Editing a nanobody against Prevotella sigma-70 region 2

A histidine on a short loop stood out in this site, a polar ring among helices bearing leucine, methionine, phenylalanine and several arginines. The target was sigma-70 region 2 from Prevotella, and the binder was a nanobody.

Target sequence: MDVTQFKQLFLPCSNQLYNIAFRLTHDVQRAEDLVQETYLRLWTKRNSLDKVEHILTYSVGVLRHIFMDQLRSNKMAMSQKPVEDYPLSTETDLPRTIDASNQYKRLLQLISNLPDPQGKVMMMRDIEDRSYAEISDEMELSEVNIRSILSRARKRVRQLLIEN

Starting nanobody: QVQLQESGGGLVQPGGSLRLSCAASGSISSILHMGWYRQVPGKERELVATITIDGNTNFADSARGRFTISRGNAKNTVYLQMNNLKPEDTAVYYCWSLLLDYLFTETWGQGTQVTVSS

Co-folded model of the target and the binder:
Amino acid sequence: MDVTQFKQLFLPCSNQLYNIAFRLTHDVQRAEDLVQETYLRLWTKRNSLDKVEHILTYSVGVLRHIFMDQLRSNKMAMSQKPVEDYPLSTETDLPRTIDASNQYKRLLQLISNLPDPQGKVMMMRDIEDRSYAEISDEMELSEVNIRSILSRARKRVRQLLIEN
Amino acid sequence: QVQLQESGGGLVQPGGSLRLSCAASGSISSILHMGWYRQVPGKERELVATITIDGNTNFADSARGRFTISRGNAKNTVYLQMNNLKPEDTAVYYCWSLLLDYLFTETWGQGTQVTVSS
Repeated sequence: MDVTQFKQLFLPCSNQLYNIAFRLTHDVQRAEDLVQETYLRLWTKRNSLDKVEHILTYSVGVLRHIFMDQLRSNKMAMSQKPVEDYPLSTETDLPRTIDASNQYKRLLQLISNLPDPQGKVMMMRDIEDRSYAEISDEMELSEVNIRSILSRARKRVRQLLIEN
Repeated sequence: QVQLQESGGGLVQPGGSLRLSCAASGSISSILHMGWYRQVPGKERELVATITIDGNTNFADSARGRFTISRGNAKNTVYLQMNNLKPEDTAVYYCWSLLLDYLFTETWGQGTQVTVSS
């Protein structure tokens, strides 16, 4: 995949990736850095991405993975003690909550299997970060109905993730 | 499963001050960010201020310079100090948190009314 092809496939996502990055970081500079790192990793792996069907969904997965890695590194740094001073060095406390790309793929699968319109609404809101107004227009649902649908969908997905 | 409980809302005169408090309970170790949003009837809920787990803050333009946000020692409480209040600050104020989980779940309080009357 050359530079022109990469730009055509991935750059249209940049504004949406920034909005997601800002939602996660709540900091303009950190969000910009996260988007840049996301694009760097997409570019590095570009030759294995020829058959990616859902460019935005894949790119969001990469962005989320980078963010989670940064949080794990920051938690270790925030302890500010050598590992031997922390008998806990408790990767056991982190992995269950933040287990990586495998959980993201399973999350996407569970969302896609929800009954209509729950899966569609949840995908647009929780993965793609589309506004309630945009979802309301596309799905022809009130924002009150969207919030109710999301509440049920999120509860169901959470239950399924716990059950493995 | 995090629950948020607001307190400190009420009626205040223009130019006055008010301090909102929010306490989180439940799986509080999963809380990444906390903050405050507000909503005027008929309008969308809007960000007022947020604070990250490491203490970085972000403010809406309407709040910058007048409001401050702080997080308690145990990281499960958040405070919004509102100074120089104006009638346009009248709204229901919601405590908000972003959870470190598989969905980055947003959790909301029930809201507390702030009324700035003149």

All structures and outcomes described here were computed, and none was measured in an experiment. Residues are numbered sequentially along each chain, without an antibody numbering scheme. Edited residues always belong to the nanobody, and the residues they touch to the target. Each design was made from and compared with the best so far, called the parent, and its edits were kept only if it became the new parent.

1. Y102D and E106F altered the third binding loop, CDR3. Y102 had packed against target R158 and L161, hydrogen-bonding to R158 and, through its backbone, to R64, while E106 had only brushed R23 and R125. The design was predicted to bind much more weakly, with no reliable pose. Losing the tyrosine ring may have mattered, although the two edits could not be separated.

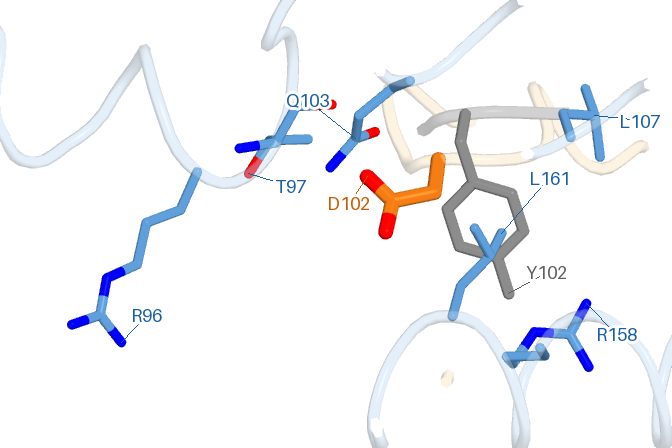
Y102D laid onto the parent's pose near target L107, R158 and L161, with the old side chain gray, the new one orange and target residues blue. These views use one predicted model apiece and draw its polar contacts as dashes; the description keeps to bonds found in a majority of the models.

2. W96T, L98Y, L100S and F104V were combined in CDR3. W96 had rested on target H26, L98 on L24, and L100 on M68 and L71. F104 had packed against L24, R64, F67 and M68, with a backbone hydrogen bond to R23. The modelled interaction became far weaker, and its geometry uncertain. Shrinking three hydrophobic side chains at once probably removed too much packing.

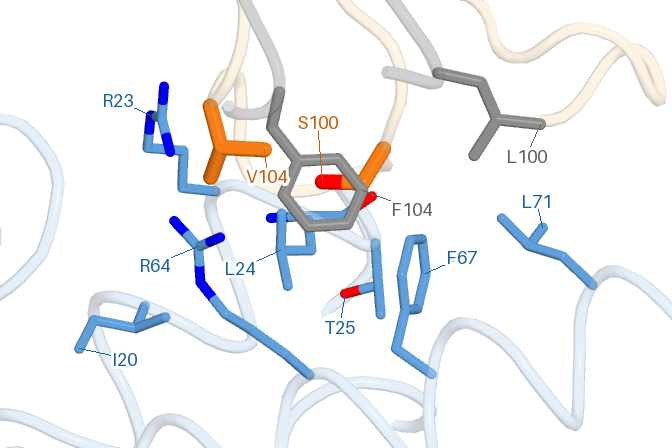
F104V and L100S on the parent's pose, with target L24, R64, F67 and L71.

3. F104L alone replaced the ring lying among target L24, R64, F67 and M68. It was predicted to diminish binding sharply, and the nanobody could not be placed with confidence. Since leucine is also hydrophobic, the position seemed to need the size or flat face of phenylalanine.

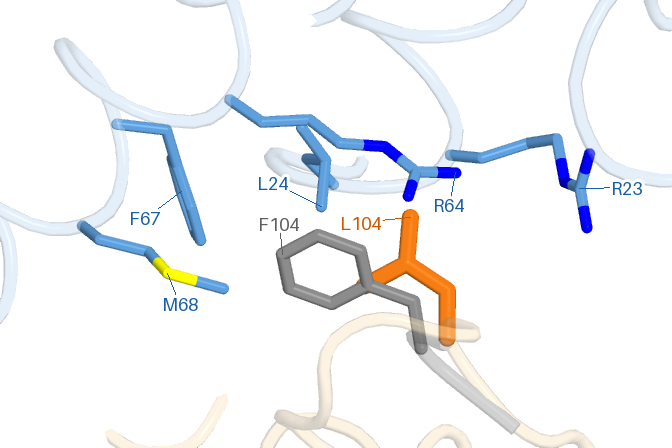
F104L beside target L24, R64, F67 and M68.

4. L32I changed a CDR1 leucine that had packed on target F67 and L71. This design was predicted to bind more weakly and lacked a dependable pose. Isoleucine is the same size but branches nearer the backbone, so shape was the likely difficulty.

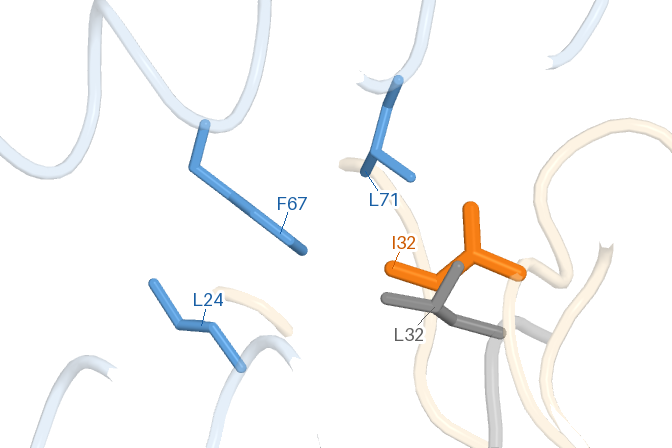
L32I with target L24, F67 and L71.

5. H33R and L100E introduced charges into CDR1 and CDR3. H33 had packed on target H26 and hydrogen-bonded to the backbone of L24, and L100 had covered M68 and L71. The modelled interaction weakened greatly, leaving no trustworthy arrangement. Either arginine's length in a compact polar site or glutamate's charge against nonpolar side chains could have been responsible.

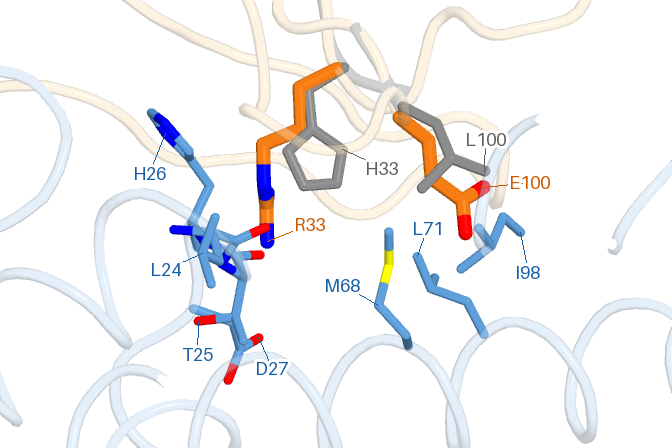
H33R and L100E on the parent's pose, near target L24, H26, M68 and L71.

6. N56D added a negative charge in CDR2, where the asparagine had grazed target D27 and R30. Predicted binding fell steeply, and no clear pose emerged. Repulsion from D27 was possible, but such light contacts did not explain so large a loss.

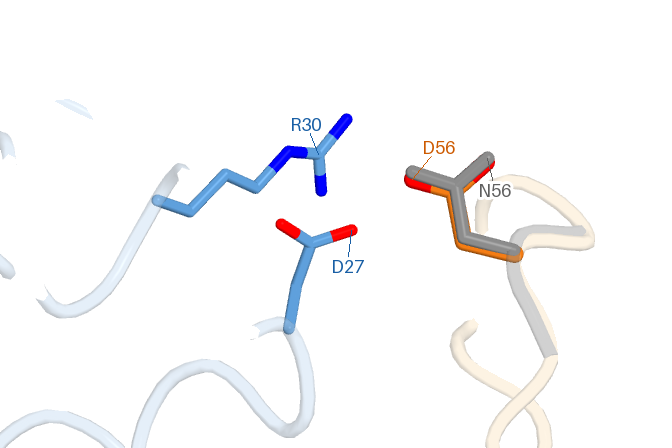
N56D on the parent's pose, beside target D27 and R30.

7. L32E put glutamate in place of the leucine against target F67 and L71. The design was predicted to bind far more weakly, with its placement unresolved. A carboxylate is costly to remove from water, and these nonpolar neighbours offered nothing in return. Together with L32I, this suggested that both shape and hydrophobicity counted here.

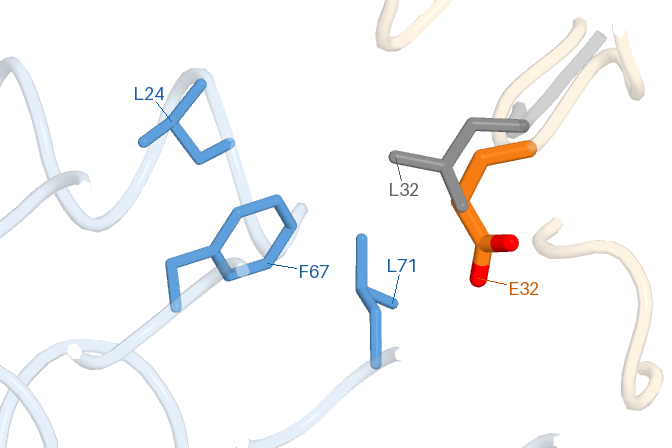
L32E on the parent's pose, facing target L24, F67 and L71.

8. H33V, L99N, Y102D and E106R spanned CDR1 and CDR3. H33 had engaged target L24 and H26, and Y102 had engaged R64, R158 and L161. L99 had no lasting contact, and E106 lay lightly against R23 and R125. The set was predicted to diminish binding greatly and gave no credible pose. Lost side-chain hydrogen bonds and an arginine placed near other arginines were both plausible causes.

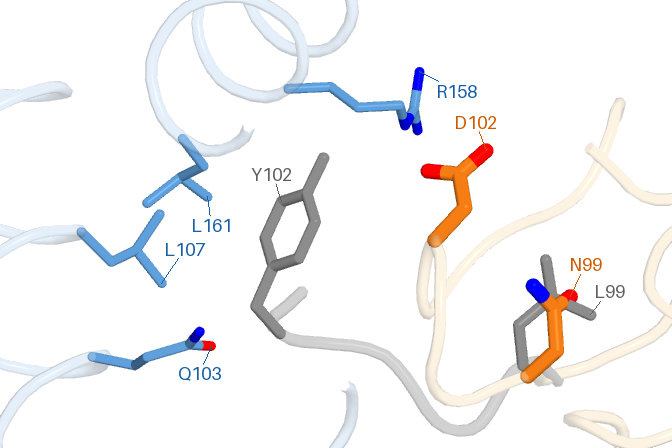
Y102D and L99N on the parent's pose, with target Q103, L107, R158 and L161.

9. L100F enlarged the CDR3 side chain resting on target M68 and L71. The modelled interaction got weaker, and the pose was uncertain. Phenylalanine kept the nonpolar character, so its bulk or rigidity may have suited this surface less well than an aliphatic chain.

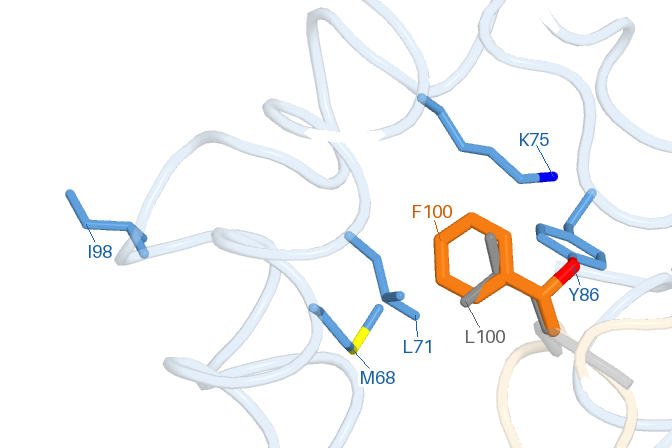
L100F near target M68, L71, K75 and Y86.

10. T50S in CDR2 was paired with E106M in CDR3. T50 had both packed on and hydrogen-bonded to target H26, whereas E106 had merely skimmed R23 and R125. Much weaker binding was predicted, without a settled pose. Serine retained the hydroxyl but lacked the methyl group, and methionine removed a negative charge near two arginines; either might have mattered.

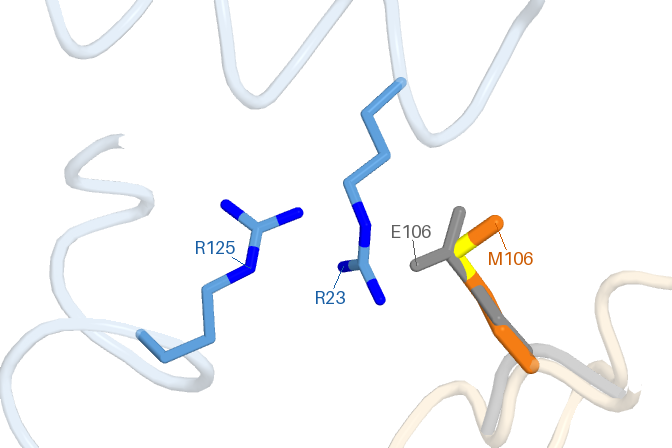
E106M on the parent's pose, beside target R23 and R125.

11. W96S, D101G, Y102N and F104I all fell in CDR3. W96 had lain on target H26, Y102 on R158 and L161, and F104 among L24, R64, F67 and M68, while D101 had no steady partner. The modelled interaction was far weaker and the binding geometry unreliable. Removing three aromatic rings probably stripped away much of the contact surface, and glycine may have loosened the loop.

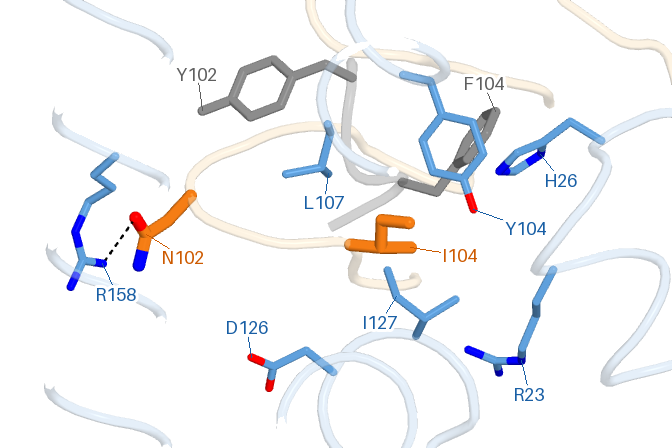
F104I and Y102N with target R23, H26, L107 and R158.

12. H33S, L99N, Y102N and T105S introduced small polar side chains. H33 had contacted target L24 and H26, Y102 had packed on R158 and L161, T105 had hydrogen-bonded to R158, and L99 had no persistent contact. The design was predicted to bind much more weakly and could not be positioned reliably. The replacements could still form hydrogen bonds, but perhaps lacked the necessary reach and packing area.

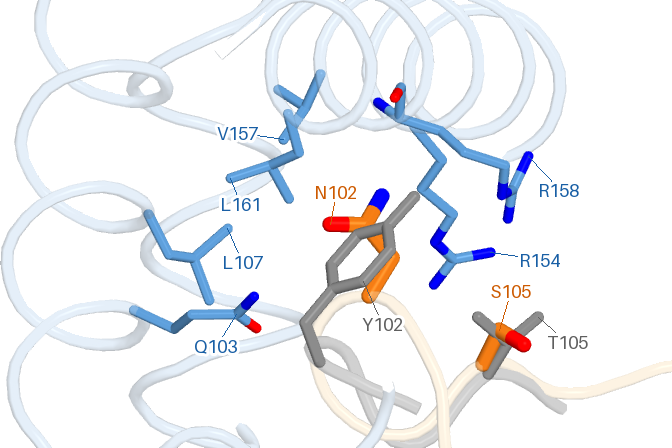
Y102N and T105S on the parent's pose, near target R154, V157, R158 and L161.

13. H33A and Y102D removed the rings that had met target L24 and H26 on one side and R158 and L161 on the other. The pair was predicted to diminish binding, and no convincing pose was found. The loss was milder than in the other designs containing Y102D, for reasons the contacts did not reveal. Neither position had been edited alone, so their individual importance remained an inference.

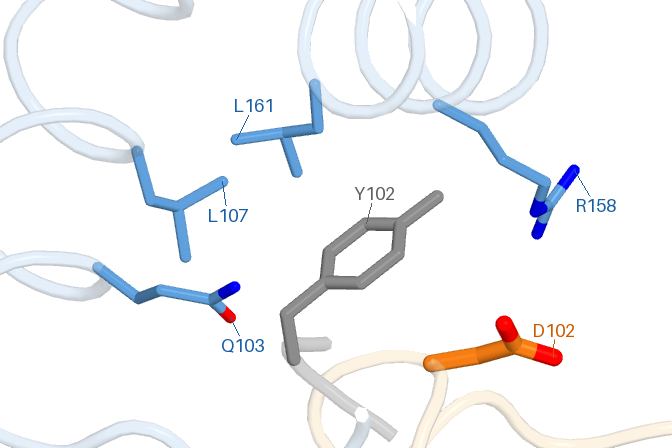
Y102D on the parent's pose, with target Q103, L107, R158 and L161.

14. I53V shortened a CDR2 residue that had no steady contact with the target. The design was predicted to bind more tightly and became the parent. V53 only grazed target M78, while the nanobody's Y102 gained packing on Q103. The benefit may have come from a small adjustment in how the loops sat, since the valine's own contact explained little.

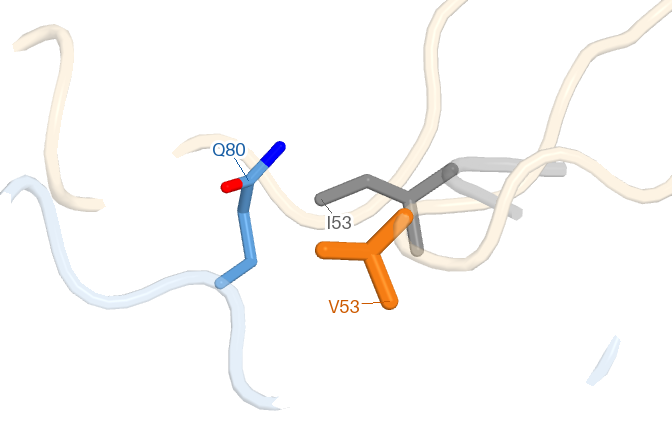
I53V near target Q80.

15. T52F in CDR2 was combined with L98M, L99F and T105I in CDR3. In the new parent, T52 had brushed target T25 and H26, L98 had packed on R23, L99 had no steady partner, and T105 had only grazed R158. The edits were predicted to boost binding greatly, and all four were carried forward in the next parent.

In a shifted pose, I105 packed on target M122, R154 and V157. M98 stayed on R23, F52 lightly touched L24, T25 and R30, and F99 remained without a partner. The nanobody's V2 gained packing on R158, and its H33 on L24 and T25, while L100 lost L71 and Y102 lost Q103 and its backbone bond to R64. Isoleucine plausibly suited a patch formed by nonpolar residues and an arginine's hydrocarbon stem, but its contribution was not isolated.

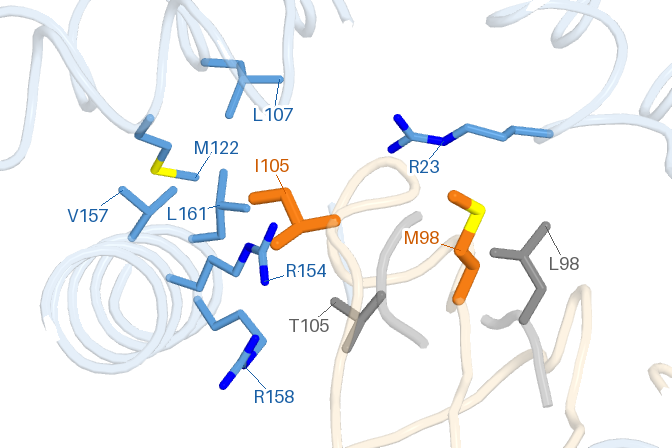
T105I and L98M with target R23, M122, R154 and V157.

16. S29T and S30A in CDR1 accompanied L100S and E106D in CDR3. Neither serine had a steady contact, and L100 had packed on target M68. E106 had by now formed salt bridges with R23 and R154 and a backbone hydrogen bond to R158, despite lying near the like-charged D126. The modelled interaction became much weaker, so the parent was retained.

The pose moved, leaving D106 only brushing target R23 and H26, S100 grazing L94, A30 grazing S89 and T90, and T29 free. The nanobody's M98 gained packing on L24, but H33 lost it and V2 left R158. Aspartate may have been too short to hold the salt bridges, and serine too small and polar to cover M68.

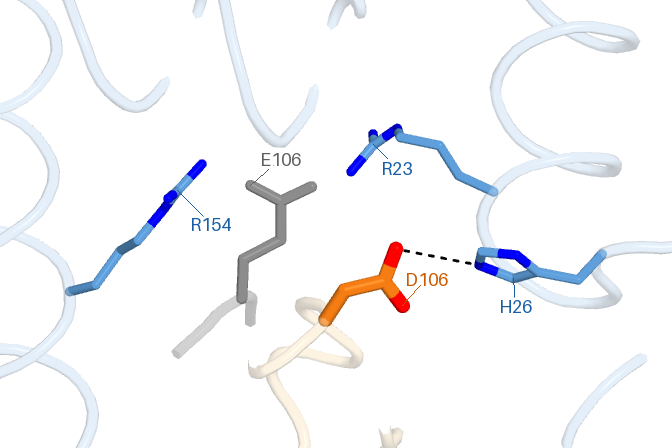
E106D with target R23, H26 and R154.

17. L100I and D101Q changed adjacent CDR3 residues. L100 had packed on target M68, and D101 had no lasting contact. The design was predicted to bind more tightly and replaced the parent. I100 packed on both M68 and L71, Q101 had no steady partner, and the nanobody's H33 lost its packing on T25. Isoleucine's branching may have fitted the shifted pose better, although removing the aspartate's charge could also have helped.

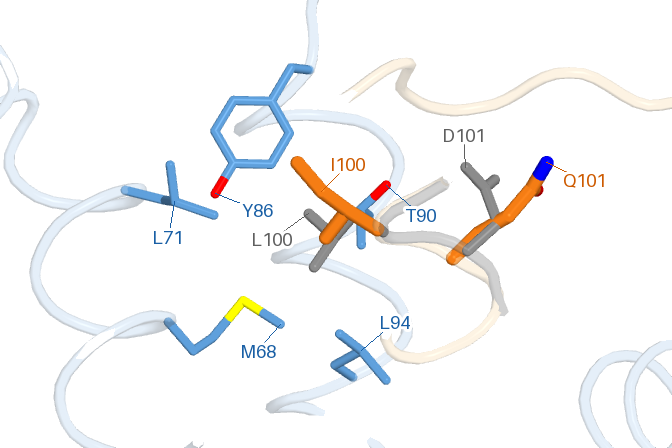
L100I and D101Q near target M68, L71, Y86 and L94.

Design 17 was the best overall, carrying T52F, I53V, L98M, L99F, L100I, D101Q and T105I. It was predicted to bind far more tightly than the starting nanobody, with a confidently modelled interface.

Final nanobody: QVQLQESGGGLVQPGGSLRLSCAASGSISSILHMGWYRQVPGKERELVATIFVDGNTNFADSARGRFTISRGNAKNTVYLQMNNLKPEDTAVYYCWSMFIQYLFIETWGQGTQVTVSS

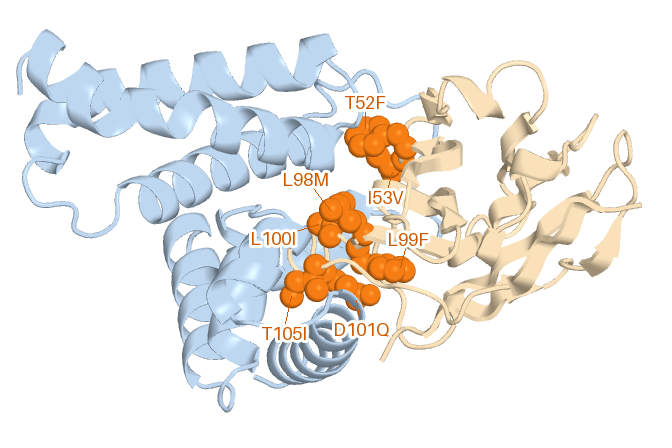
The final complex, with the target pale blue, the nanobody pale orange and side chains that differ from the start as orange spheres.

For this target, the predictions favored close-fitting nonpolar side chains over L24, F67, M68 and L71: on the nanobody, leucine at 32, phenylalanine at 104 and a medium aliphatic residue such as isoleucine at 100. Around target H26, they favored keeping the nanobody's H33, T50 and W96 for packing and hydrogen bonds, with F52 finally resting on T25 and M76. Along the target helix bearing R154 and R158, they favored tyrosine at nanobody position 102, leucine at 103, isoleucine at 105, and glutamate at 106 to pair with R154.

Support was most direct at positions 32, 100 and 104, which were edited singly; the other preferences rested on combined edits or modelled contacts. The predictions disfavored charge against the hydrophobic patch, smaller replacements for the interface rings, an aromatic residue at 100, and aspartate at 56 near target D27.